The target is a MoaD/ThiS family protein from a Bacillota bacterium: MARIVLHLTLRKHAEEKEIELSLQEPMPLLGFLASRQIPADQVGLVVRNGRWEDKNTCLIHNDDRIELFPFLQGG

The starting binder is an antibody Fv: VH: EVQLQQSGAELVRPGALVKLSCKASGFTSPYIGIHWVKQRPEQGLEWIGWIMIQLGFSIYDPRFRGKASITADTSSNTAYLQLSSLTSEDAAVYYCATFLGEKSFTMHYWGQGTTLTVSA VL: DIQMTQSPSSLFASLGGKVTITCKASQDINNDLAWFQHKPGKGPRLLIHYASTLQPGIPSRFSGSGSGRDYSFSISNLEPEDIATYYCLQTVKPPTFGGGTKLEIK

The site combines target strands carrying Leu45, Val47 and Phe69, a loop containing Arg51, Trp52 and Asp54, and the tail from Phe71 to Gly75. Binder residues are marked heavy or light, and numbering runs sequentially along each chain. All structures and binding outcomes here are computed predictions, and none is measured.

## Step 1: The heavy CDR2 loop

The heavy chain takes tryptophan in place of Met52, isoleucine in place of Phe57 and methionine in place of Ile59. The variant ranks about level with the start, which remains the incumbent, or best design so far. Contacts shift: heavy Trp52 trades target Leu8 for Leu45, heavy Ile57 gives up target Val47 and Glu67, and heavy Met59 trades target Val47 for Arg51.

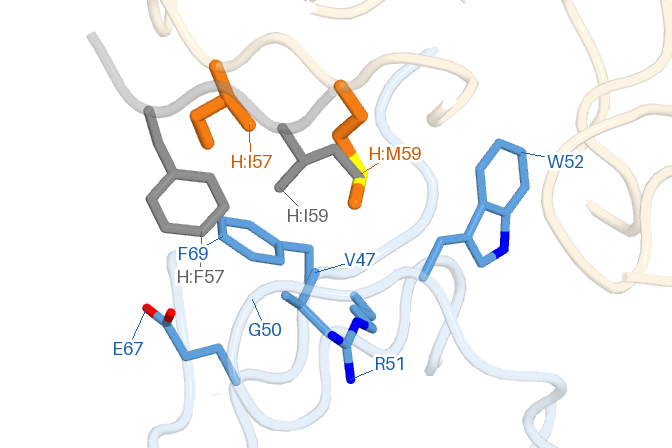
Heavy Ile59 to methionine and Phe57 to isoleucine, with old side chains gray, new ones orange and target residues, including Val47, Arg51 and Phe69, blue. In every panel, a dashed line is a polar contact in that particular model; the text follows the consensus of the predictions, so the two can differ.

## Step 2: Small hydroxyl groups

With threonine in place of heavy Leu55 and serine in place of heavy Gly101, the design ranks worse. Threonine loses the contact with target Leu8, and serine lacks glycine's backbone hydrogen bond to target Leu72. Either loss could be responsible.

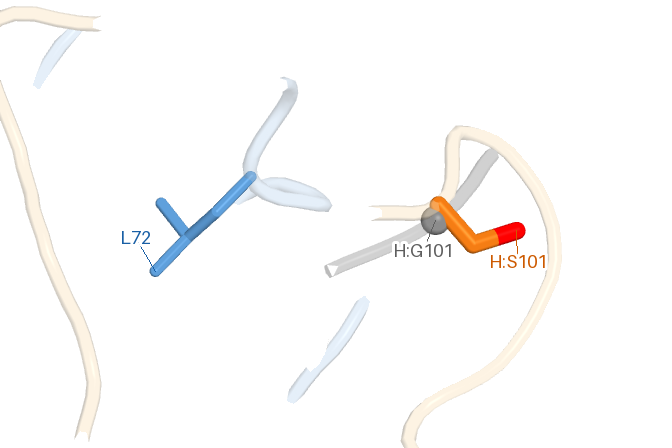
Heavy Gly101 to serine, beside target Leu72.

## Step 3: Glutamine at heavy 105

Glutamine goes in place of heavy Phe105, histidine in place of light Asn30 and tryptophan in place of light Val92. The result scores far below the incumbent. No reliable pose emerges, so the new contacts are unknown. The phenylalanine lay against target Leu45, Trp52 and Phe71, a greasy patch that probably suits a polar amide poorly.

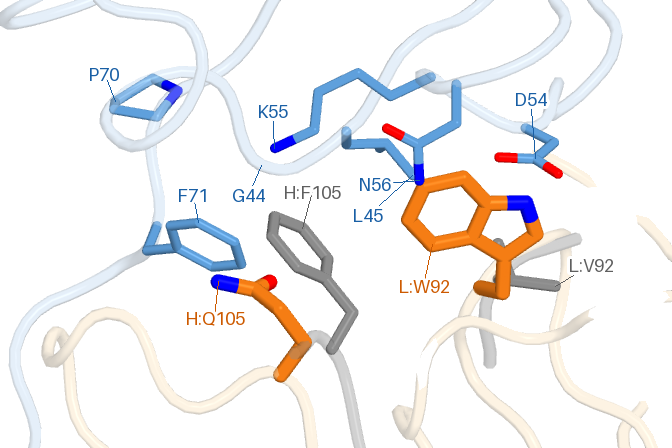
Heavy Phe105 to glutamine and light Val92 to tryptophan, overlaid on the earlier pose near target Leu45, Asp54 and Phe71.

## Step 4: Heavy 57, 59 and 105

The heavy chain gets serine in place of Phe57, methionine in place of Ile59 and tryptophan in place of Phe105. The modelled interaction gets weaker. Tryptophan still occupies the greasy patch and hydrogen-bonds to the target's Pro70 backbone, while methionine adds target Arg51. Serine, however, abandons target Val47, Glu67 and Phe69, which may outweigh those gains.

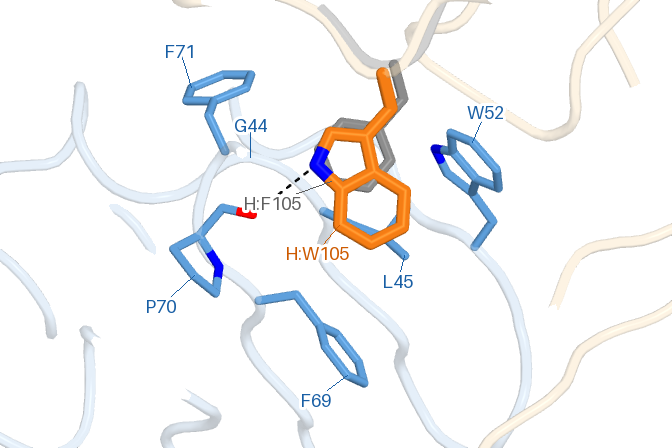
Heavy Phe105 to tryptophan, among target Leu45, Trp52, Pro70 and Phe71.

## Step 5: Alanine at heavy 105

Alanine in place of heavy Phe105, with phenylalanine in place of light Val92, ranks far worse. The complex cannot be modelled with confidence. A lone methyl group would plausibly leave a gap beside target Leu45 and Trp52, though the added light-chain ring may also hurt.

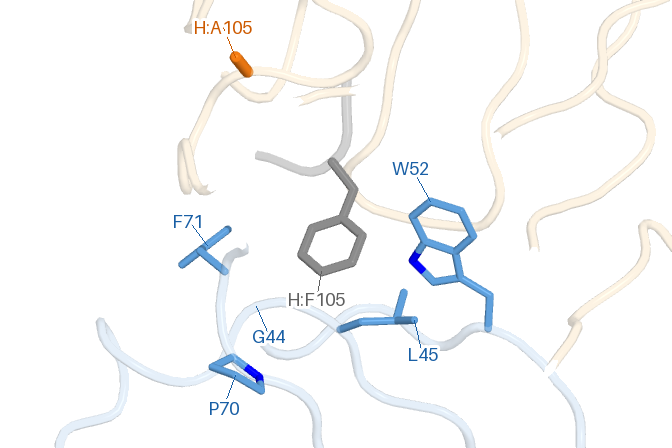
Heavy Phe105 to alanine, overlaid on the earlier pose near target Leu45, Trp52 and Phe71.

## Step 6: Relocating an acid

This step puts isoleucine in place of heavy Phe57, phenylalanine in place of heavy Glu102 and aspartate in place of light Pro94. It outperforms the incumbent in silico, and all three replacements carry forward.

Where proline simply rested against target Trp52, aspartate forms a salt bridge with target Arg51 and hydrogen-bonds to the Trp52 backbone. Unlike proline, it offers both a negative charge and a backbone NH. Light Asp1 also pairs with that arginine. Heavy Phe102 meets target Gln73, and heavy Ile57 touches target His7 and Phe69. The polar network is a likely contributor, but its effect is not isolated.

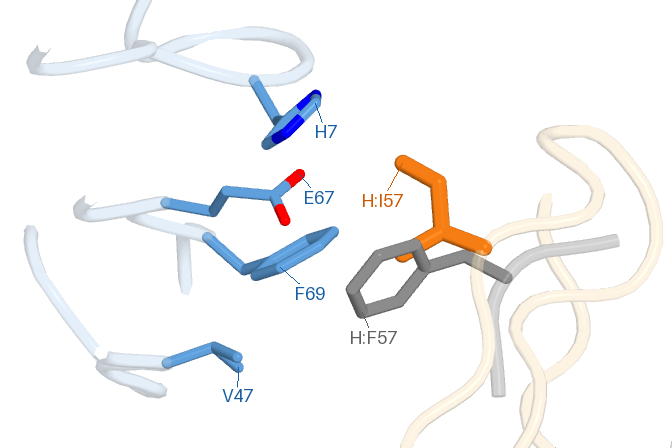
Heavy Phe57 to isoleucine, near target His7, Val47, Glu67 and Phe69.

## Step 7: Tyrosine at light 92

Phenylalanine returns in place of heavy Ile57 and glutamate in place of heavy Phe102, alongside tyrosine in place of light Val92. The modelled interaction gets much weaker. Heavy Phe57 regains target Val47 and Glu67, while heavy Glu102 lies against target Phe71 instead of Gln73. Tyrosine hydrogen-bonds to target Thr57 but loses valine's backbone bond to target Asp54. These exchanges do not clearly explain so large a drop.

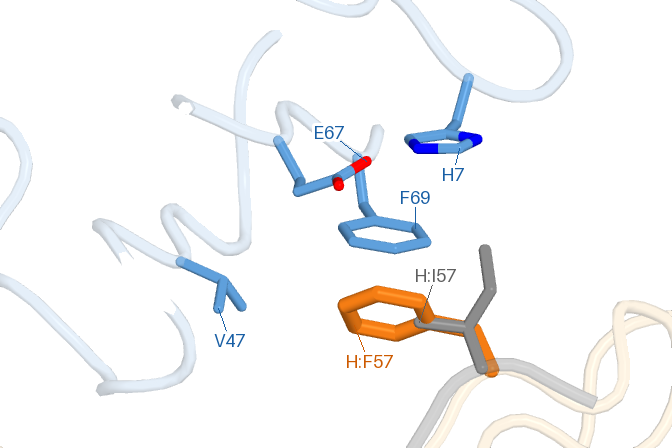
Heavy Ile57 to phenylalanine, near target His7, Val47, Glu67 and Phe69.

## Step 8: Heavy 31 and 50, light 91

Asparagine goes in place of heavy Tyr31, leucine in place of heavy Trp50 and valine in place of light Thr91. This design scores above the incumbent and succeeds it. Leucine touches target Trp52, where the larger ring touched target Leu45 and Phe69. Valine stays against target Trp52 despite losing a hydrogen bond, and asparagine keeps target Leu8. Aliphatic side chains may fit better around the target's indole ring.

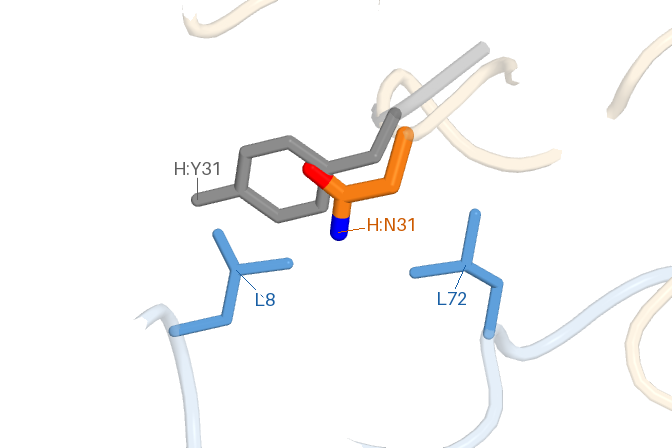
Heavy Tyr31 to asparagine, with target Leu8 and Leu72.

## Step 9: Heavy 99 and 102, light 94

With tyrosine in place of heavy Phe99, glutamate in place of heavy Phe102 and proline in place of light Asp94, the design ranks far worse. Tyrosine retains target Leu72, but glutamate loses the ring's contact, by now with target Gly75. Proline removes the salt bridge to target Arg51 and the hydrogen bonds to target Trp52, probably a substantial cost.

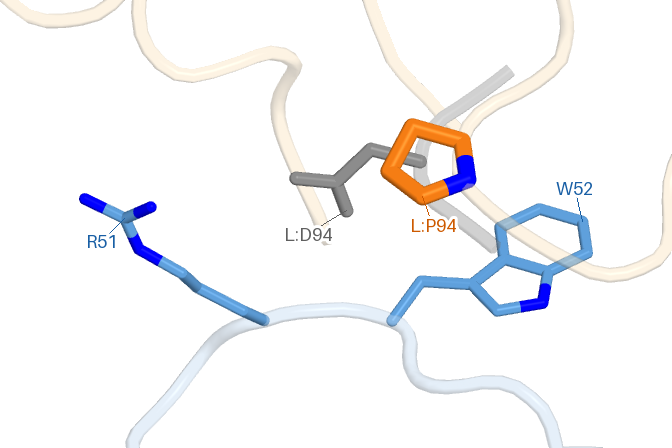
Light Asp94 to proline, beside target Arg51 and Trp52.

## Step 10: Tryptophan at light 94

Valine in place of heavy Leu50, with tryptophan in place of light Asp94, underperforms badly in silico. The shorter valine no longer reaches target Trp52. Tryptophan keeps a backbone hydrogen bond there, but target Arg51 loses its salt bridges to light Asp94 and Asp1. Covering the arginine may be a poor substitute for pairing its charge.

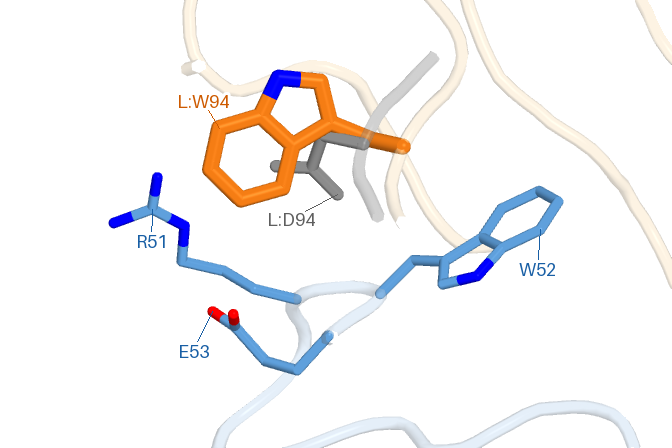
Light Asp94 to tryptophan, with target Arg51, Trp52 and Glu53.

## Step 11: An aspartate in each chain

Aspartate goes in place of both heavy Gly33 and light Lys93, and isoleucine in place of heavy Leu100. The variant scores far below the incumbent. Heavy Asp33 sits against hydrophobic target Leu72, and light Asp93 against acidic target Glu53, both plausibly poor settings for a negative charge. Isoleucine only grazes target Gly74, where leucine made steady contact.

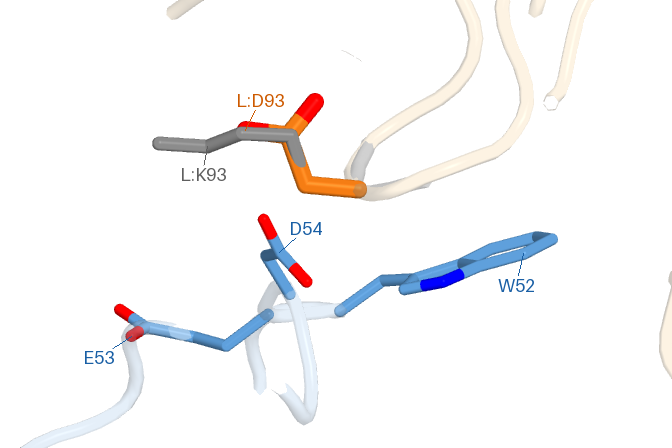
Light Lys93 to aspartate, near target Trp52, Glu53 and Asp54.

## Step 12: Glycine, asparagine and proline

Next come leucine in place of heavy Gly101, threonine in place of light Asn30 and methionine in place of light Pro95. The modelled interaction gets far weaker. Local contacts change little, but elsewhere the heavy chain loses contacts with target Leu8, Trp52 and Gly74. Glycine and proline shape backbones, so altered loop geometry is a possible cause.

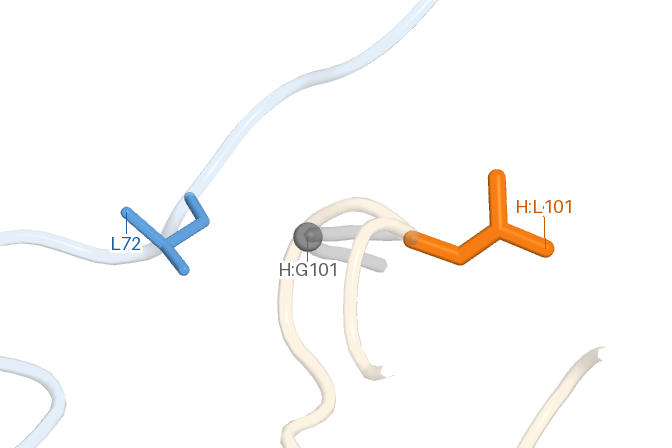
Heavy Gly101 to leucine, beside target Leu72.

## Step 13: Heavy 55 and 105

Isoleucine in place of heavy Leu55, with tryptophan in place of heavy Phe105, ranks worse. Isoleucine lets go of target Leu8, while tryptophan extends to target Phe69 and Leu72. Wider contact need not mean a better fit, and the cause remains unclear.

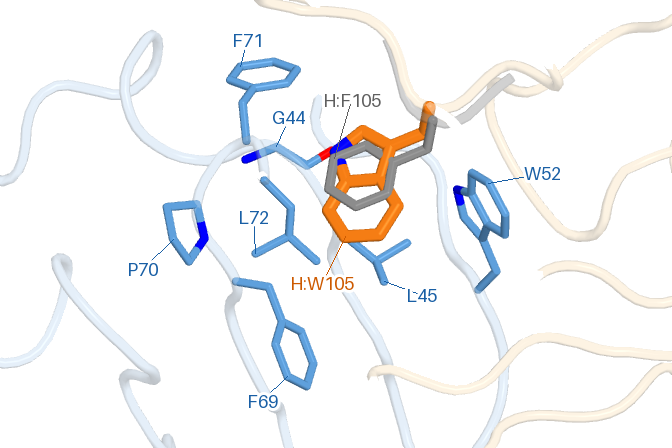
Heavy Phe105 to tryptophan, among target Trp52, Phe69, Phe71 and Leu72.

## Step 14: Heavy 31 and 102, light 94

Tyrosine returns in place of heavy Asn31, glutamate in place of heavy Phe102 and proline in place of light Asp94. The combination underperforms by a wide margin in silico. Tyrosine touches target Leu8 as asparagine did. The other replacements echo step 9: glutamate loses target Gly75, and proline gives up the polar links to target Arg51 and Trp52.

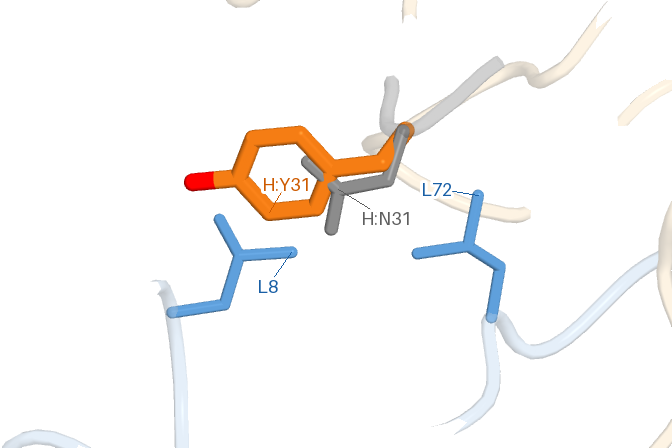
Heavy Asn31 to tyrosine, with target Leu8 and Leu72.

## Step 15: Methionine at heavy 105

This step tries threonine in place of heavy Leu55, methionine in place of heavy Phe105 and isoleucine in place of light Val92. The ranking is essentially unchanged, and the incumbent stays. Methionine covers the same target residues as phenylalanine, suggesting that a ring is optional here. Isoleucine keeps target Asp54, while threonine loses target Leu8.

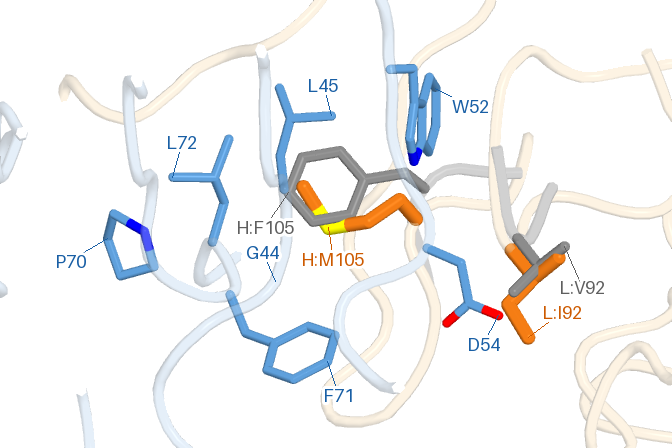
Heavy Phe105 to methionine and light Val92 to isoleucine, near target Leu45, Trp52, Asp54 and Phe71.

## Step 16: Tyrosine at light 94

With threonine in place of heavy Ser29 and tyrosine in place of light Asp94, the design scores below the incumbent. Threonine picks up target Gly74. Tyrosine leans on target Arg51 and Trp52 without aspartate's salt bridge or hydrogen bonds, again suggesting a preference for the acid.

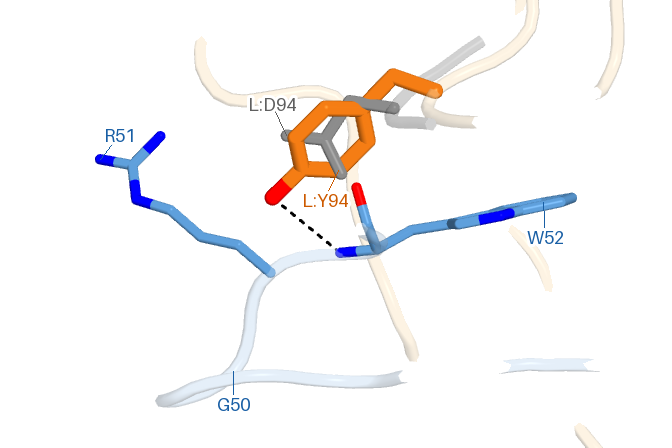
Light Asp94 to tyrosine, beside target Gly50, Arg51 and Trp52.

## Step 17: Heavy 57 and 105

Phenylalanine goes in place of heavy Ile57 and methionine in place of heavy Phe105. The modelled interaction gets stronger, and both replacements are kept. The ring spans target Val47, Glu67 and Phe69, where isoleucine reached only the last. Methionine holds target Gly44, Trp52 and Phe71, while heavy Leu50 takes over target Leu45 and heavy Gly101 regains its backbone bond to target Leu72. Since methionine was part of a tie in step 15, the ring may drive the gain, though neither is tested alone.

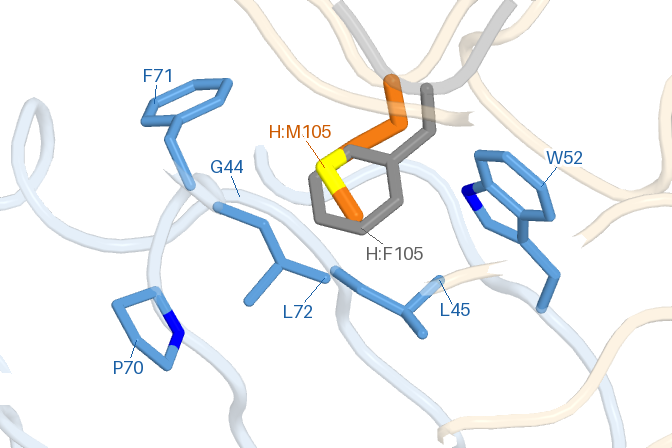
Heavy Phe105 to methionine, among target Gly44, Leu45, Trp52 and Phe71.

## Step 18: Arginine at light 92

Valine in place of heavy Leu100, with arginine in place of light Val92, ranks worse. Arginine gains a salt bridge to target Asp54, but the position loses its backbone hydrogen bonds to target Trp52 and Asp54. Heavy Val100 merely brushes target Gly74. The new charge pair apparently cannot offset these losses.

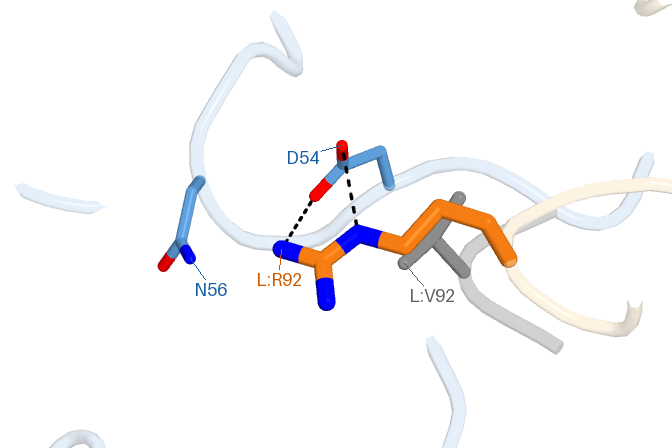
Light Val92 to arginine, near target Asp54 and Asn56.

## What this target wants

The best design comes from step 17 and ranks far better than the start, with a confidently predicted interface: VH: EVQLQQSGAELVRPGALVKLSCKASGFTSPNIGIHWVKQRPEQGLEWIGLIMIQLGFSIYDPRFRGKASITADTSSNTAYLQLSSLTSEDAAVYYCATFLGFKSMTMHYWGQGTTLTVSA VL: DIQMTQSPSSLFASLGGKVTITCKASQDINNDLAWFQHKPGKGPRLLIHYASTLQPGIPSRFSGSGSGRDYSFSISNLEPEDIATYYCLQVVKDPTFGGGTKLEIK

It differs from the start at heavy Asn31, Leu50, Phe102 and Met105, and light Val91 and Asp94.

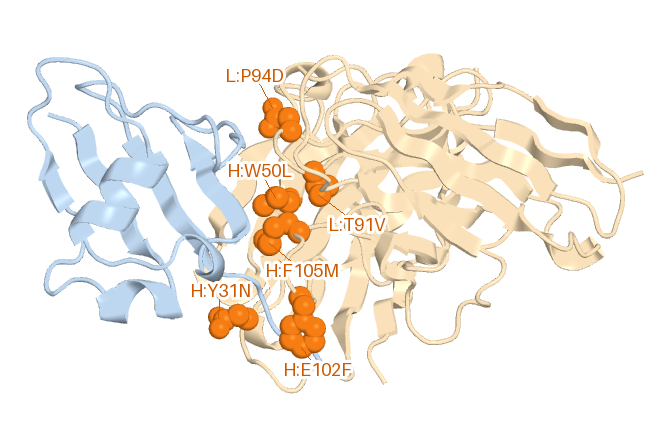
The final complex, with the target pale blue, the binder pale orange and side chains that differ from the start as orange spheres.

The predictions favor surrounding target Trp52 with nonpolar side chains, including heavy Leu50 and Ile59 and light Val91 and Pro95. Heavy 105 suits methionine or phenylalanine, whereas designs with tryptophan, glutamine or alanine there fall behind. At light 94 they favor aspartate, which pairs with target Arg51 and hydrogen-bonds to the neighboring backbone.

In the final setting, heavy Phe57 covers target Val47 and Phe69, while heavy Phe99, Leu100 and Gly101 hold the target's tail. Phenylalanine also appears preferable to glutamate at heavy 102, although the final contacts do not explain why.

The predictions discourage large side chains at light 92, acids beside target Leu72 or Glu53, and replacing heavy Gly101 or light Pro95. Because every step combines replacements, each of these preferences is an inference from how the combinations fare.